# Mutations at the interface of a nanobody with glycine cleavage system protein H

The target is a bacterial glycine cleavage system protein H, from a family of lipoyl carriers that shuttle intermediates during glycine breakdown. Its site combines strands and loops near the N-terminus with a helix near the C-terminus.

Target sequence: MNPDRLVFPDDLYYDQKHGWASIDNNVVTQGLTDFGQFIAGNIIFIELPIIGKEMIQGKNLLSIESGKWVGRLPAIISGKIIAINEDLRRKPSLINESPYKKGWFVKMEISNQQEILKLMGSGTDLLNDFIKIEIERYKNIFE

Starting nanobody: DVQLVESGGGLVQPGGSLRLSCAASESISSIKSLAWYRQGPGEQRELVAVIVGGTTTAYADSVKGRFTISRDNAKNMVYLLMSNLRPEDTAVYYCNRWGAGPWGQGTQVTVSS

This is the structural model for those sequences.
Amino acid sequence: MNPDRLVFPDDLYYDQKHGWASIDNNVVTQGLTDFGQFIAGNIIFIELPIIGKEMIQGKNLLSIESGKWVGRLPAIISGKIIAINEDLRRKPSLINESPYKKGWFVKMEISNQQEILKLMGSGTDLLNDFIKIEIERYKNIFE
Amino acid sequence: DVQLVESGGGLVQPGGSLRLSCAASESISSIKSLAWYRQGPGEQRELVAVIVGGTTTAYADSVKGRFTISRDNAKNMVYLLMSNLRPEDTAVYYCNRWGAGPWGQGTQVTVSS
């Protein structure tokens, strides 16, 4: 698989754990990037948080499981869970099939707007440098 | 690509104020994120302030409480209102789509007694 085919849409913001965020009127939608779903493999289970839970940037948001891997993903920003994607309980593979549309995880109302500065924007040198490091880190998966 | 042209810099004494302006070559109403950066002598360019949509803003710790980012979509303008300026605010200031090029020439702000 050529890693240059992986997509990072414009007007999204990224963390260093392969999360993406869409920000609209102090509400963040969070999901797993195209890169993240590719390295995780086919996702067969997700444990979603409950609505109303208050999250802290970098702390555990949820757990996902693929055939050979179980992982925890951190919250991309501090905030209160206001929506969850219930479709992922029935069809967690939407994370692989549609990472930026049908595969979203949660929506959060931001509790600390300053944390936006810790995210990486699309097309930035910071994001591009991070991705180069991650391609090398996971080079055996991209063979 | 949207061209963003910075202006409004100058020489100001410590404690003074300036308003920087950023004129866009095209409508910015569809551009979600706009930001101000600065680069001091011999330093890396650093993010100073960001505005996402019309209401969500964030500021570097070094300028929080002193600087205000705003946008006027009708005029295709982004502003940085700087108050209580300090010598360490001396830098070339740039307006950008949150680090997604291209970069303009910037506008020099010099804070000196």
């Amino acid at each position: 698989m050529n890693p240059d085919r992986l997509v990072f849409p414009d007007d999204l913001y990224y963390d260093q754990k392969h999360g993406w965020a869409s920000i609209d009127n102090n509400v963040v939608t969070q999901g797993l990037t195209d890169f993240g779903q590719f390295i995780a493999g086919n996702i067969i289970f997700i444990e979603l948080p409950i609505i109303g839970k208050e999250m802290i940037q970098g702390k555990n948001l949820l757990s996902i499981e693929s055939g050979k891997w179980v992982g925890r993903l951190p919250a991309i920003i501090s905030g209160k869970i206001i929506a969850i994607n219930e479709d992922l309980r029935r069809k967690p593979s939407l994370i692989n099939e549609s990472p930026y549309k049908k595969g979203w995880f949660v929506k959060m109302e931001i509790s600390n707007q300053q944390e936006i500065l810790k995210l990486m924007g699309s097309g930035t040198d910071l994001l591009n440098d991070f991705i180069k490091i991650e391609i090398e880190r996971y080079k055996n998966i991209f063979e | 690509d949207v061209q963003l042209v910075e202006s409004g810099g100058g020489l100001v004494q410590p404690g003074g104020s300036l308003r920087l302006s950023c004129a866009a070559s095209e409508s910015i109403s569809s551009i979600k994120s706009l930001a101000w950066y600065r680069q001091g002598p011999g330093e890396q360019r650093e993010l100073v302030a960001v505005i996402v949509g019309g209401t969500t803003t964030a500021y570097a710790d070094s300028v929080k409480g002193r600087f205000t980012i705003s946008r006027d979509n009708a005029k295709n303008m982004v502003y940085l209102l700087m108050s209580n300026l300090r010598p360490e605010d001396t830098a070339v200031y740039y307006c950008n789509r949150w680090g997604a090029g291209p970069w303009g020439q910037g506008t020099q702000v010099t804070v000196s007694s």

All structures here are modeled, and every effect on binding is a prediction drawn from them. Numbering is sequential along each chain and follows no antibody scheme.

Initially, nanobody Lys32 and Ser33 in CDR1 meet target Asp11, Tyr13 and Ile23, while Trp98 in CDR3 rests on target Tyr13 and Ile116. CDR2 and nearby framework residues cover target Ile23, Asn26, Gln113, Gln114 and Leu117. Each step mutates the working design, the best nanobody so far, and is compared with it.

## CDR3 and CDR1 beside the N-terminal segment

Step 1 introduces Ala100→Arg in CDR3, where alanine only grazes the target loop from Ser122 to Thr124. The mutation is computed to be favorable and enters the working design. Arg100 forms a salt bridge with target Asp10, suggesting that a long, positive side chain reaches a charge that alanine cannot. Nanobody Val50 and Ala58 also gain packing against target Ile116, and the Thr57 backbone gains a hydrogen bond to target Gln113.

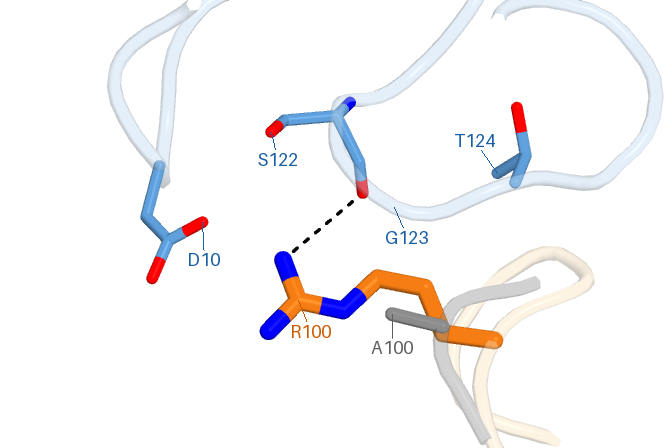
Ala100→Arg is shown with the old side chain in gray, the new one in orange, and target Asp10, Ser122, Gly123 and Thr124 in blue. In every panel, a dashed line is a polar contact in that particular model; the text follows the consensus of the predictions, so the two can differ.

Step 2 makes Ser33→Ile in CDR1, replacing a serine that hydrogen-bonds to target Tyr13. This is computed to be strongly unfavorable, and serine stays. The variant has no reliable placement on the target. Isoleucine removes a hydroxyl and adds branched bulk, which may be hard to fit while nanobody Trp98 also lies against Tyr13.

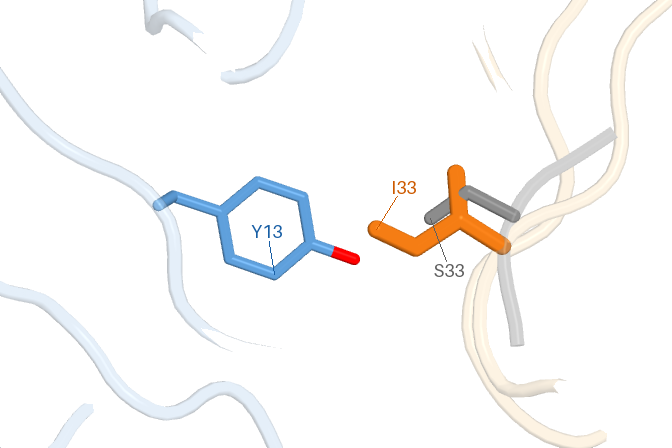
Ser33→Ile is shown beside target Tyr13.

Step 3 combines Ser33→Asp, at the same partner of Tyr13, with Gly99→Ser in CDR3, where glycine brushes target Thr124. The pair is computed to be about neutral and is not adopted. Asp33 hydrogen-bonds to Tyr13 and packs against it, but sits near the like charge of target Asp11. Ser99 only skims target residues 121 to 124. CDR2 gains hydrogen bonds to target Asn25 and packing on Ile116, while nanobody Lys32 loses its contacts with Asp11 and Ile23, and Leu47 leaves target Leu117. These gains and losses plausibly cancel.

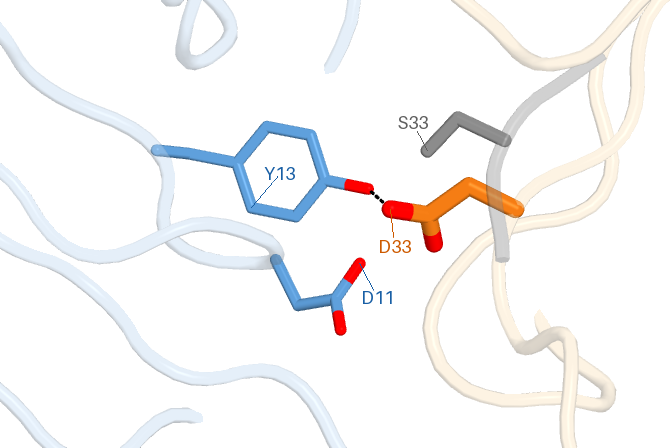
Ser33→Asp is shown with target Asp11 and Tyr13.

## CDR2 along the helix and the Asn25 loop

In step 4, Val50→Phe accompanies Tyr59→Thr, both in CDR2. Val50 packs against target Ile116 and Leu117, and the Tyr59 backbone hydrogen-bonds to target Gln114. The combination is computed to be highly unfavorable and is discarded. No dependable complex emerges. A phenyl ring might crowd the helix, or removing tyrosine might unsettle the strand beside it, but the effects cannot be separated.

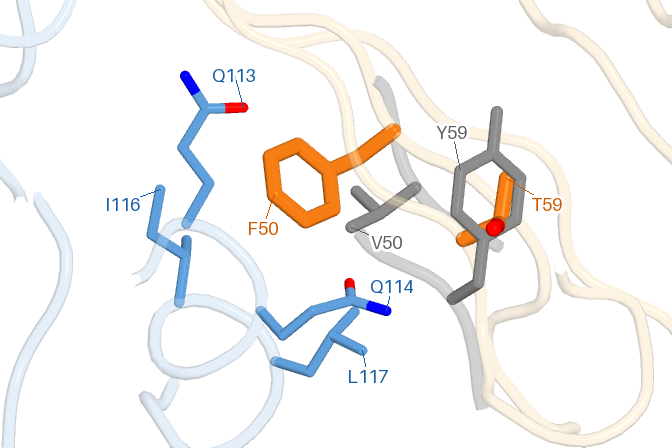
Val50→Phe and Tyr59→Thr are shown with target Gln113, Gln114, Ile116 and Leu117.

Step 5 tests Thr55→Ile at a CDR2 residue in marginal contact with target Asn25 and Gln113. Its effect is computed to be negligible, so threonine remains. Ile55 packs on Asn25, but a hydrocarbon side chain probably earns little against a polar loop residue.

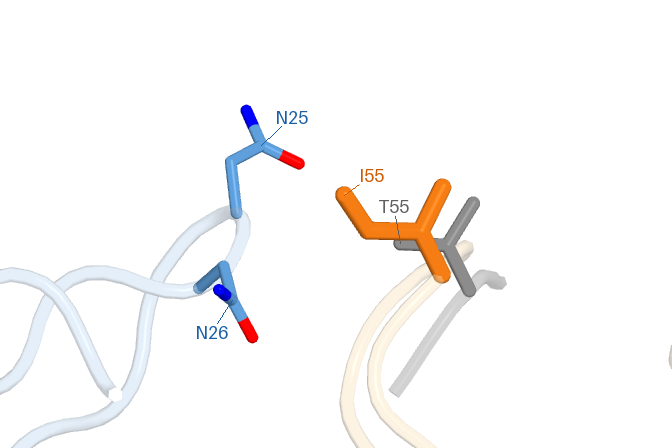
Thr55→Ile is shown near target Asn25 and Asn26.

Step 6 pairs Thr57→Gly with Tyr59→Val. The original CDR2 residues use their backbones to hydrogen-bond to target Gln113 and Gln114, respectively. Together the mutations are computed to be unfavorable, and neither is kept. Val59 preserves its bond, whereas Gly57 retains only a faint contact with Gln113. Nanobody Val50 and Ala58 stop packing on target Ile116, and Lys32 loses its bond to the target Ile23 backbone. Glycine's flexibility may loosen the strand, although valine could also contribute.

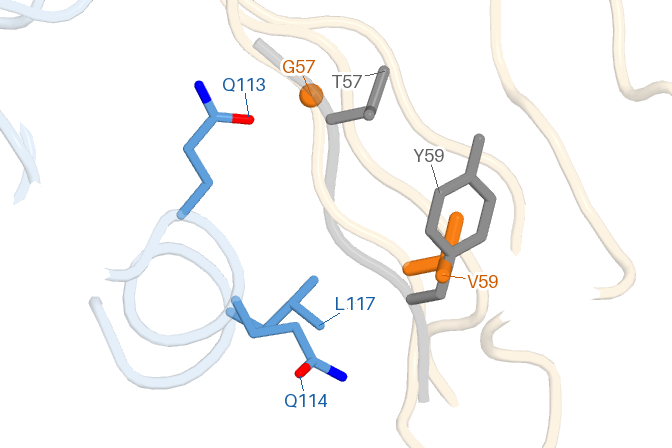
Thr57→Gly and Tyr59→Val are shown with target Gln113, Gln114 and Leu117.

Step 7 applies Ala58→Pro and Tyr59→Gly to that strand. Ala58 nestles against target Gln114, Ile116 and Leu117, next to the bond from the Tyr59 backbone to Gln114. The result is computed to be very unfavorable, leaving the working design as it is. The binding arrangement becomes uncertain. Proline restricts the backbone and lacks an amide hydrogen, while glycine adds freedom, so either could distort a strand that binds through its main chain.

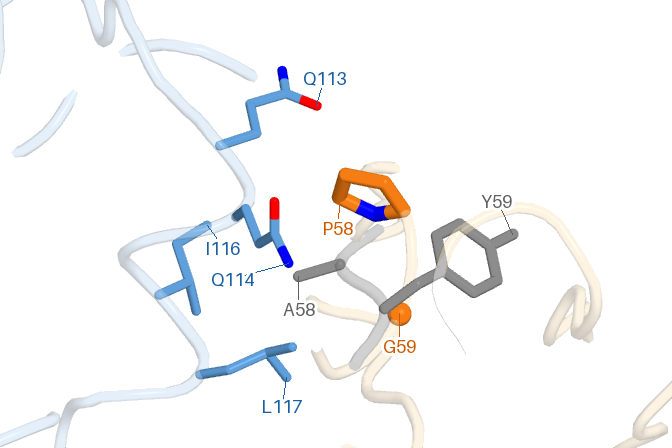
Ala58→Pro and Tyr59→Gly are shown with target Gln113, Gln114, Ile116 and Leu117.

## The surface around target Tyr13

Step 8 joins Ser33→Ile to Trp98→Gly. Ser33 hydrogen-bonds to target Tyr13, and Trp98 packs against both Tyr13 and Ile116. This pair is computed to be favorable, and both mutations join Arg100 in the working design.

Ile33 now packs on target Asp11 and Tyr13 and hydrogen-bonds to Asp11 through its backbone, while Gly98 scarcely reaches target Thr124. Nanobody Lys32 gains a backbone hydrogen bond to Asp11 and a salt bridge with target Asp24. It gives up its bond to Ile23, and Val50 and Ala58 lose their packing on Ile116. Since this variant differs from that of step 2 only at position 98, the effect of isoleucine depends on that position. Removing the large indole plausibly makes room for CDR1 to settle against the target.

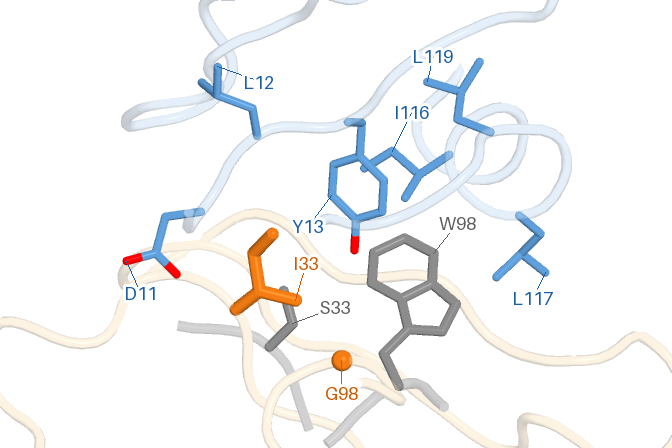
Ser33→Ile and Trp98→Gly are shown with target Asp11, Leu12, Tyr13, Ile116, Leu117 and Leu119.

Step 9 makes Gly98→Gln, replacing the glycine that brushes target Thr124. The change is computed to be essentially neutral, and glycine is retained. Gln98 only grazes target Tyr13 and Ser122, while nanobody Lys32 recovers its bond to the Ile23 backbone. A flexible side chain apparently fits here without adding much.

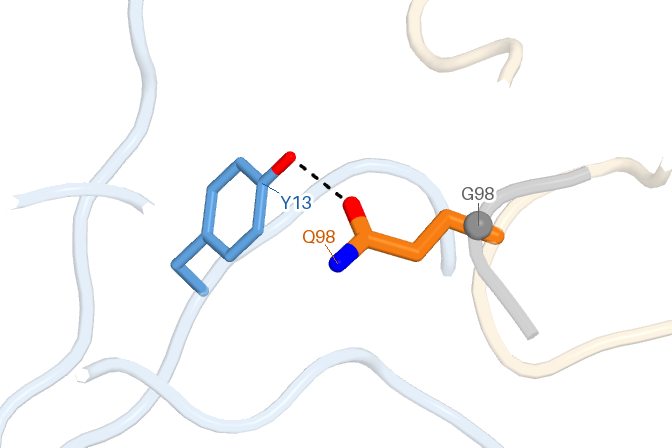
Gly98→Gln is shown beside target Tyr13.

## The acidic patch and the helix face

Step 10 combines Val50→Ile with Arg100→Ser. Val50 now lightly touches target Tyr13, Ile116 and Leu117, while Arg100 pairs with target Asp10 and packs on Gly123. The mutations are computed to be strongly unfavorable and are dropped. The model gives no trustworthy bound position. Serine cannot supply the salt bridge, a likely cost given step 1, though extra bulk at position 50 may also matter.

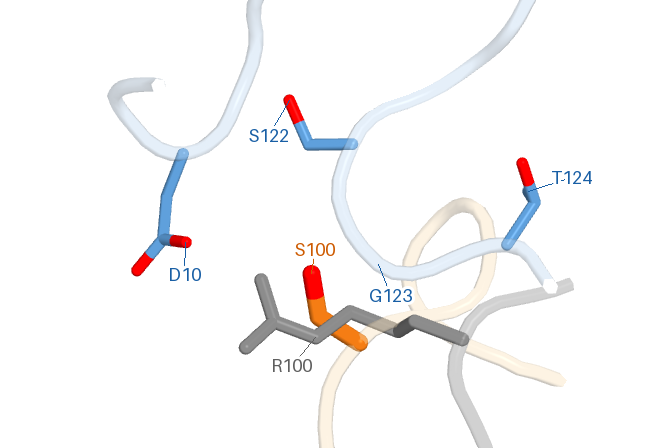
Arg100→Ser is shown with target Asp10, Ser122, Gly123 and Thr124.

In step 11, Lys32→Asn comes with Val50→Thr. Lys32 packs on target Asp11, bonds to it through the backbone, hydrogen-bonds to Ser22 and forms a salt bridge with Asp24. Val50 lies loosely against Tyr13 and the helix. A large unfavorable effect is computed, so both original residues stay.

Asn32 packs on Asp11 and bonds to the target Ile23 backbone, but lacks lysine's other interactions. Thr50 remains in marginal contact. Nanobody Ile33 gains packing on target Leu12, while Thr57 loses its bond to Gln113. Losing a positive charge beside the aspartates is a plausible cause, although threonine's share is unknown.

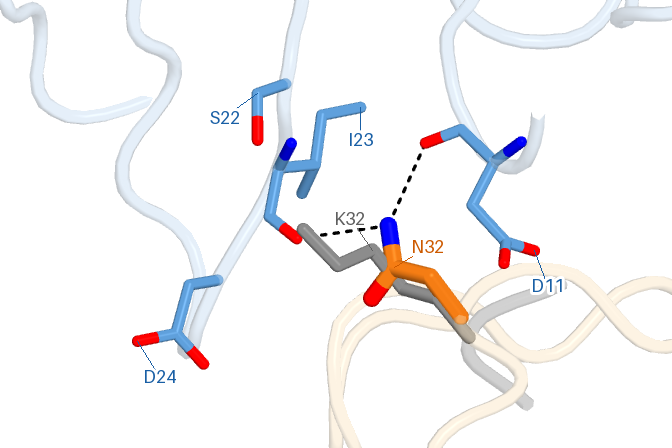
Lys32→Asn is shown with target Asp11, Ser22, Ile23 and Asp24.

Step 12 introduces Ile31→Arg in CDR1 and Thr57→Asn in CDR2. Ile31 grazes target Asp11, and the Thr57 backbone bonds to target Gln113. This variant is computed to be markedly unfavorable and is set aside. It cannot be placed with confidence, so contacts offer no explanation. Asparagine may support the strand less well than threonine, and adding a positive charge near Asp11 is evidently no guarantee of a predicted gain.

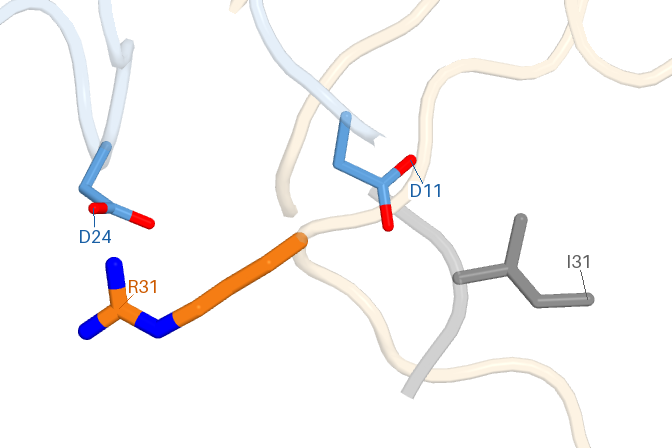
Ile31→Arg is shown near target Asp11 and Asp24, with the variant overlaid on the earlier design's pose.

Step 13 couples Ala58→Lys with Gly98→Tyr. Ala58 packs on target Gln114 and Leu117, whereas Gly98 has only slight contact with Thr124. The outcome is computed to be very unfavorable, and the working design stands. No well-defined complex results. Lysine may be too long for the space against the helix, and tyrosine may restore the crowding suspected between Trp98 and Ile33.

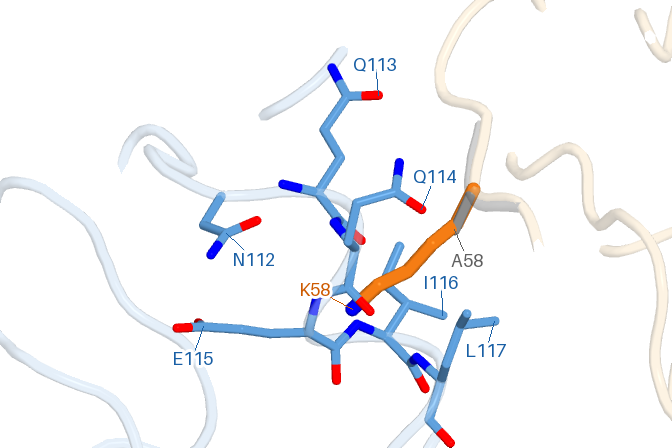
Ala58→Lys is shown against target residues Asn112 to Leu117, with the variant superposed on the earlier design's pose.

## The CDR1 and CDR2 loops and adjoining residues

Step 14 makes Ile31→His and Gly54→Gln. Ile31 brushes target Asp11, and Gly54 in CDR2 has no persistent target contact. The pair is computed to be favorable and is carried into the working design. His31 still only brushes Asp11, and Gln54 finds no steady partner. Nanobody Lys32 regains its bond to the target Ile23 backbone, but that also happens in the neutral step 9. The contacts therefore leave the gain unexplained, and neither mutation can be credited alone.

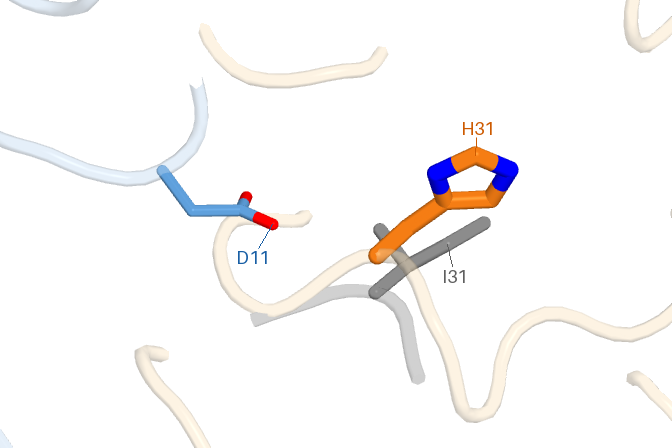
Ile31→His is shown beside target Asp11.

Step 15 pairs Ser30→His in CDR1 with Val52→Trp in CDR2. Ser30 makes only glancing contact with target Asp11, while Val52 packs against target Tyr13 and Ile23. These mutations are computed to be highly unfavorable and are rejected. The nanobody has no reliable docking position. Tryptophan may overfill a hydrophobic space suited to valine, though an effect of histidine cannot be excluded.

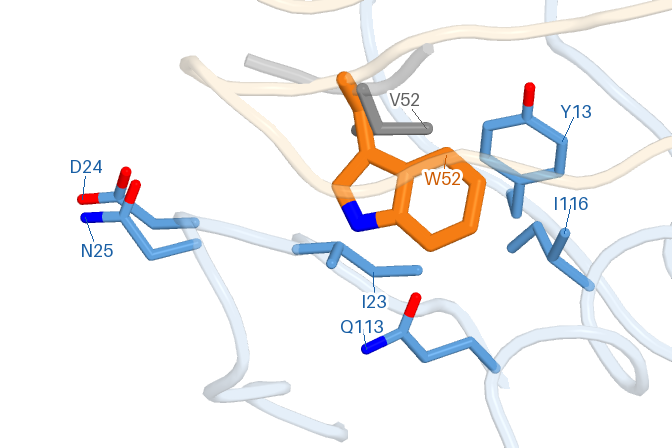
Val52→Trp is shown with target Tyr13, Ile23, Asp24, Asn25, Gln113 and Ile116.

Step 16 combines Thr55→Ile with Tyr59→Asp. Thr55 lies at the edge of target Asn25 and Gln113, and the Tyr59 backbone bonds to Gln114. The combination is computed to be strongly unfavorable and is not retained. Its placement is again uncertain. Because Thr55→Ile alone is neutral in an earlier background, aspartate is the likelier cause, perhaps because it supports the strand poorly.

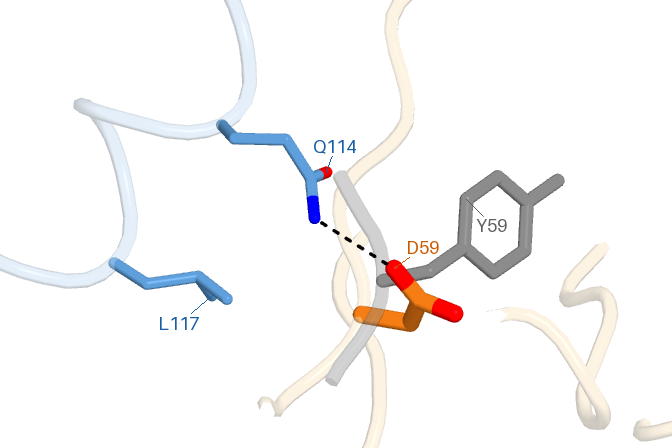
Tyr59→Asp is shown with target Gln114 and Leu117.

Step 17 tests Ile33→Ser together with Thr55→Ile. Ile33 packs on target Asp11 and Tyr13 and bonds to Asp11 through its backbone, while Thr55 skims Asn25 and Gln113. The pair is computed to be unfavorable, so the working design is unchanged. Ser33 hydrogen-bonds to Tyr13 and packs against it, and Ile55 packs on Asn25. However, position 33 loses its hold on Asp11, and nanobody Lys32 loses its salt bridge with Asp24. This suggests that, with Gly98 present, isoleucine helps seat CDR1.

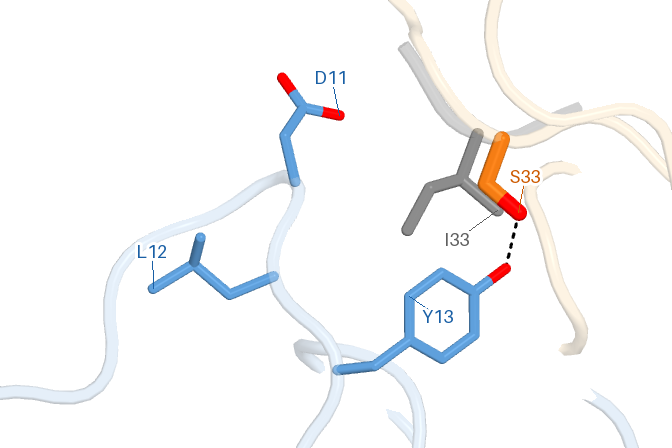
Ile33→Ser is shown with target Asp11, Leu12 and Tyr13.

## The assembled interface

The best design is that of step 14, carrying Ile31→His, Ser33→Ile, Gly54→Gln, Trp98→Gly and Ala100→Arg. It is computed to be far more favorable than the starting nanobody, with moderate confidence in the modeled interface.

Final nanobody: DVQLVESGGGLVQPGGSLRLSCAASESISSHKILAWYRQGPGEQRELVAVIVGQTTTAYADSVKGRFTISRDNAKNMVYLLMSNLRPEDTAVYYCNRGGRGPWGQGTQVTVSS

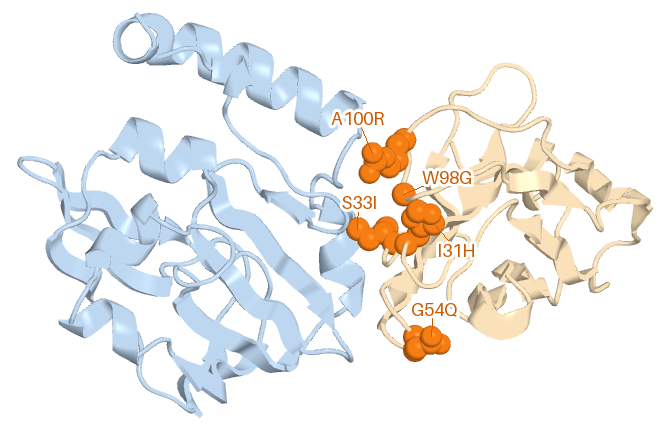
The whole final complex is shown with the target in pale blue, the nanobody in pale orange, and side chains that differ from the start as orange spheres.

The predictions favor long, positive side chains at nanobody positions 32 and 100, where lysine reaches target Asp24 and Ser22 and arginine reaches Asp10. Around target Tyr13 and Ile23, they favor compact hydrophobic residues, Ile33 and Val52. Isoleucine at 33 is favored in combination with a non-aromatic residue at 98, where glycine and glutamine serve about equally.

Along the helix, the predictions favor preserving nanobody Thr56 to Tyr59. Thr56 packs on target Ile23 and Gln113 and bonds to the Asn26 backbone, the backbones of Thr57 and Tyr59 bond to Gln113 and Gln114, and the small Ala58 fits against Gln114 and Leu117. Framework Leu47 and Lys64 complete the packing on Leu117 and Gln114, respectively.

The changes to avoid, mostly inferred from paired mutations, are loss of either salt bridge, added bulk at positions 50, 52 or 58, glycine or proline within positions 57 to 59, replacement of Tyr59, and a large aromatic residue at 98 alongside Ile33.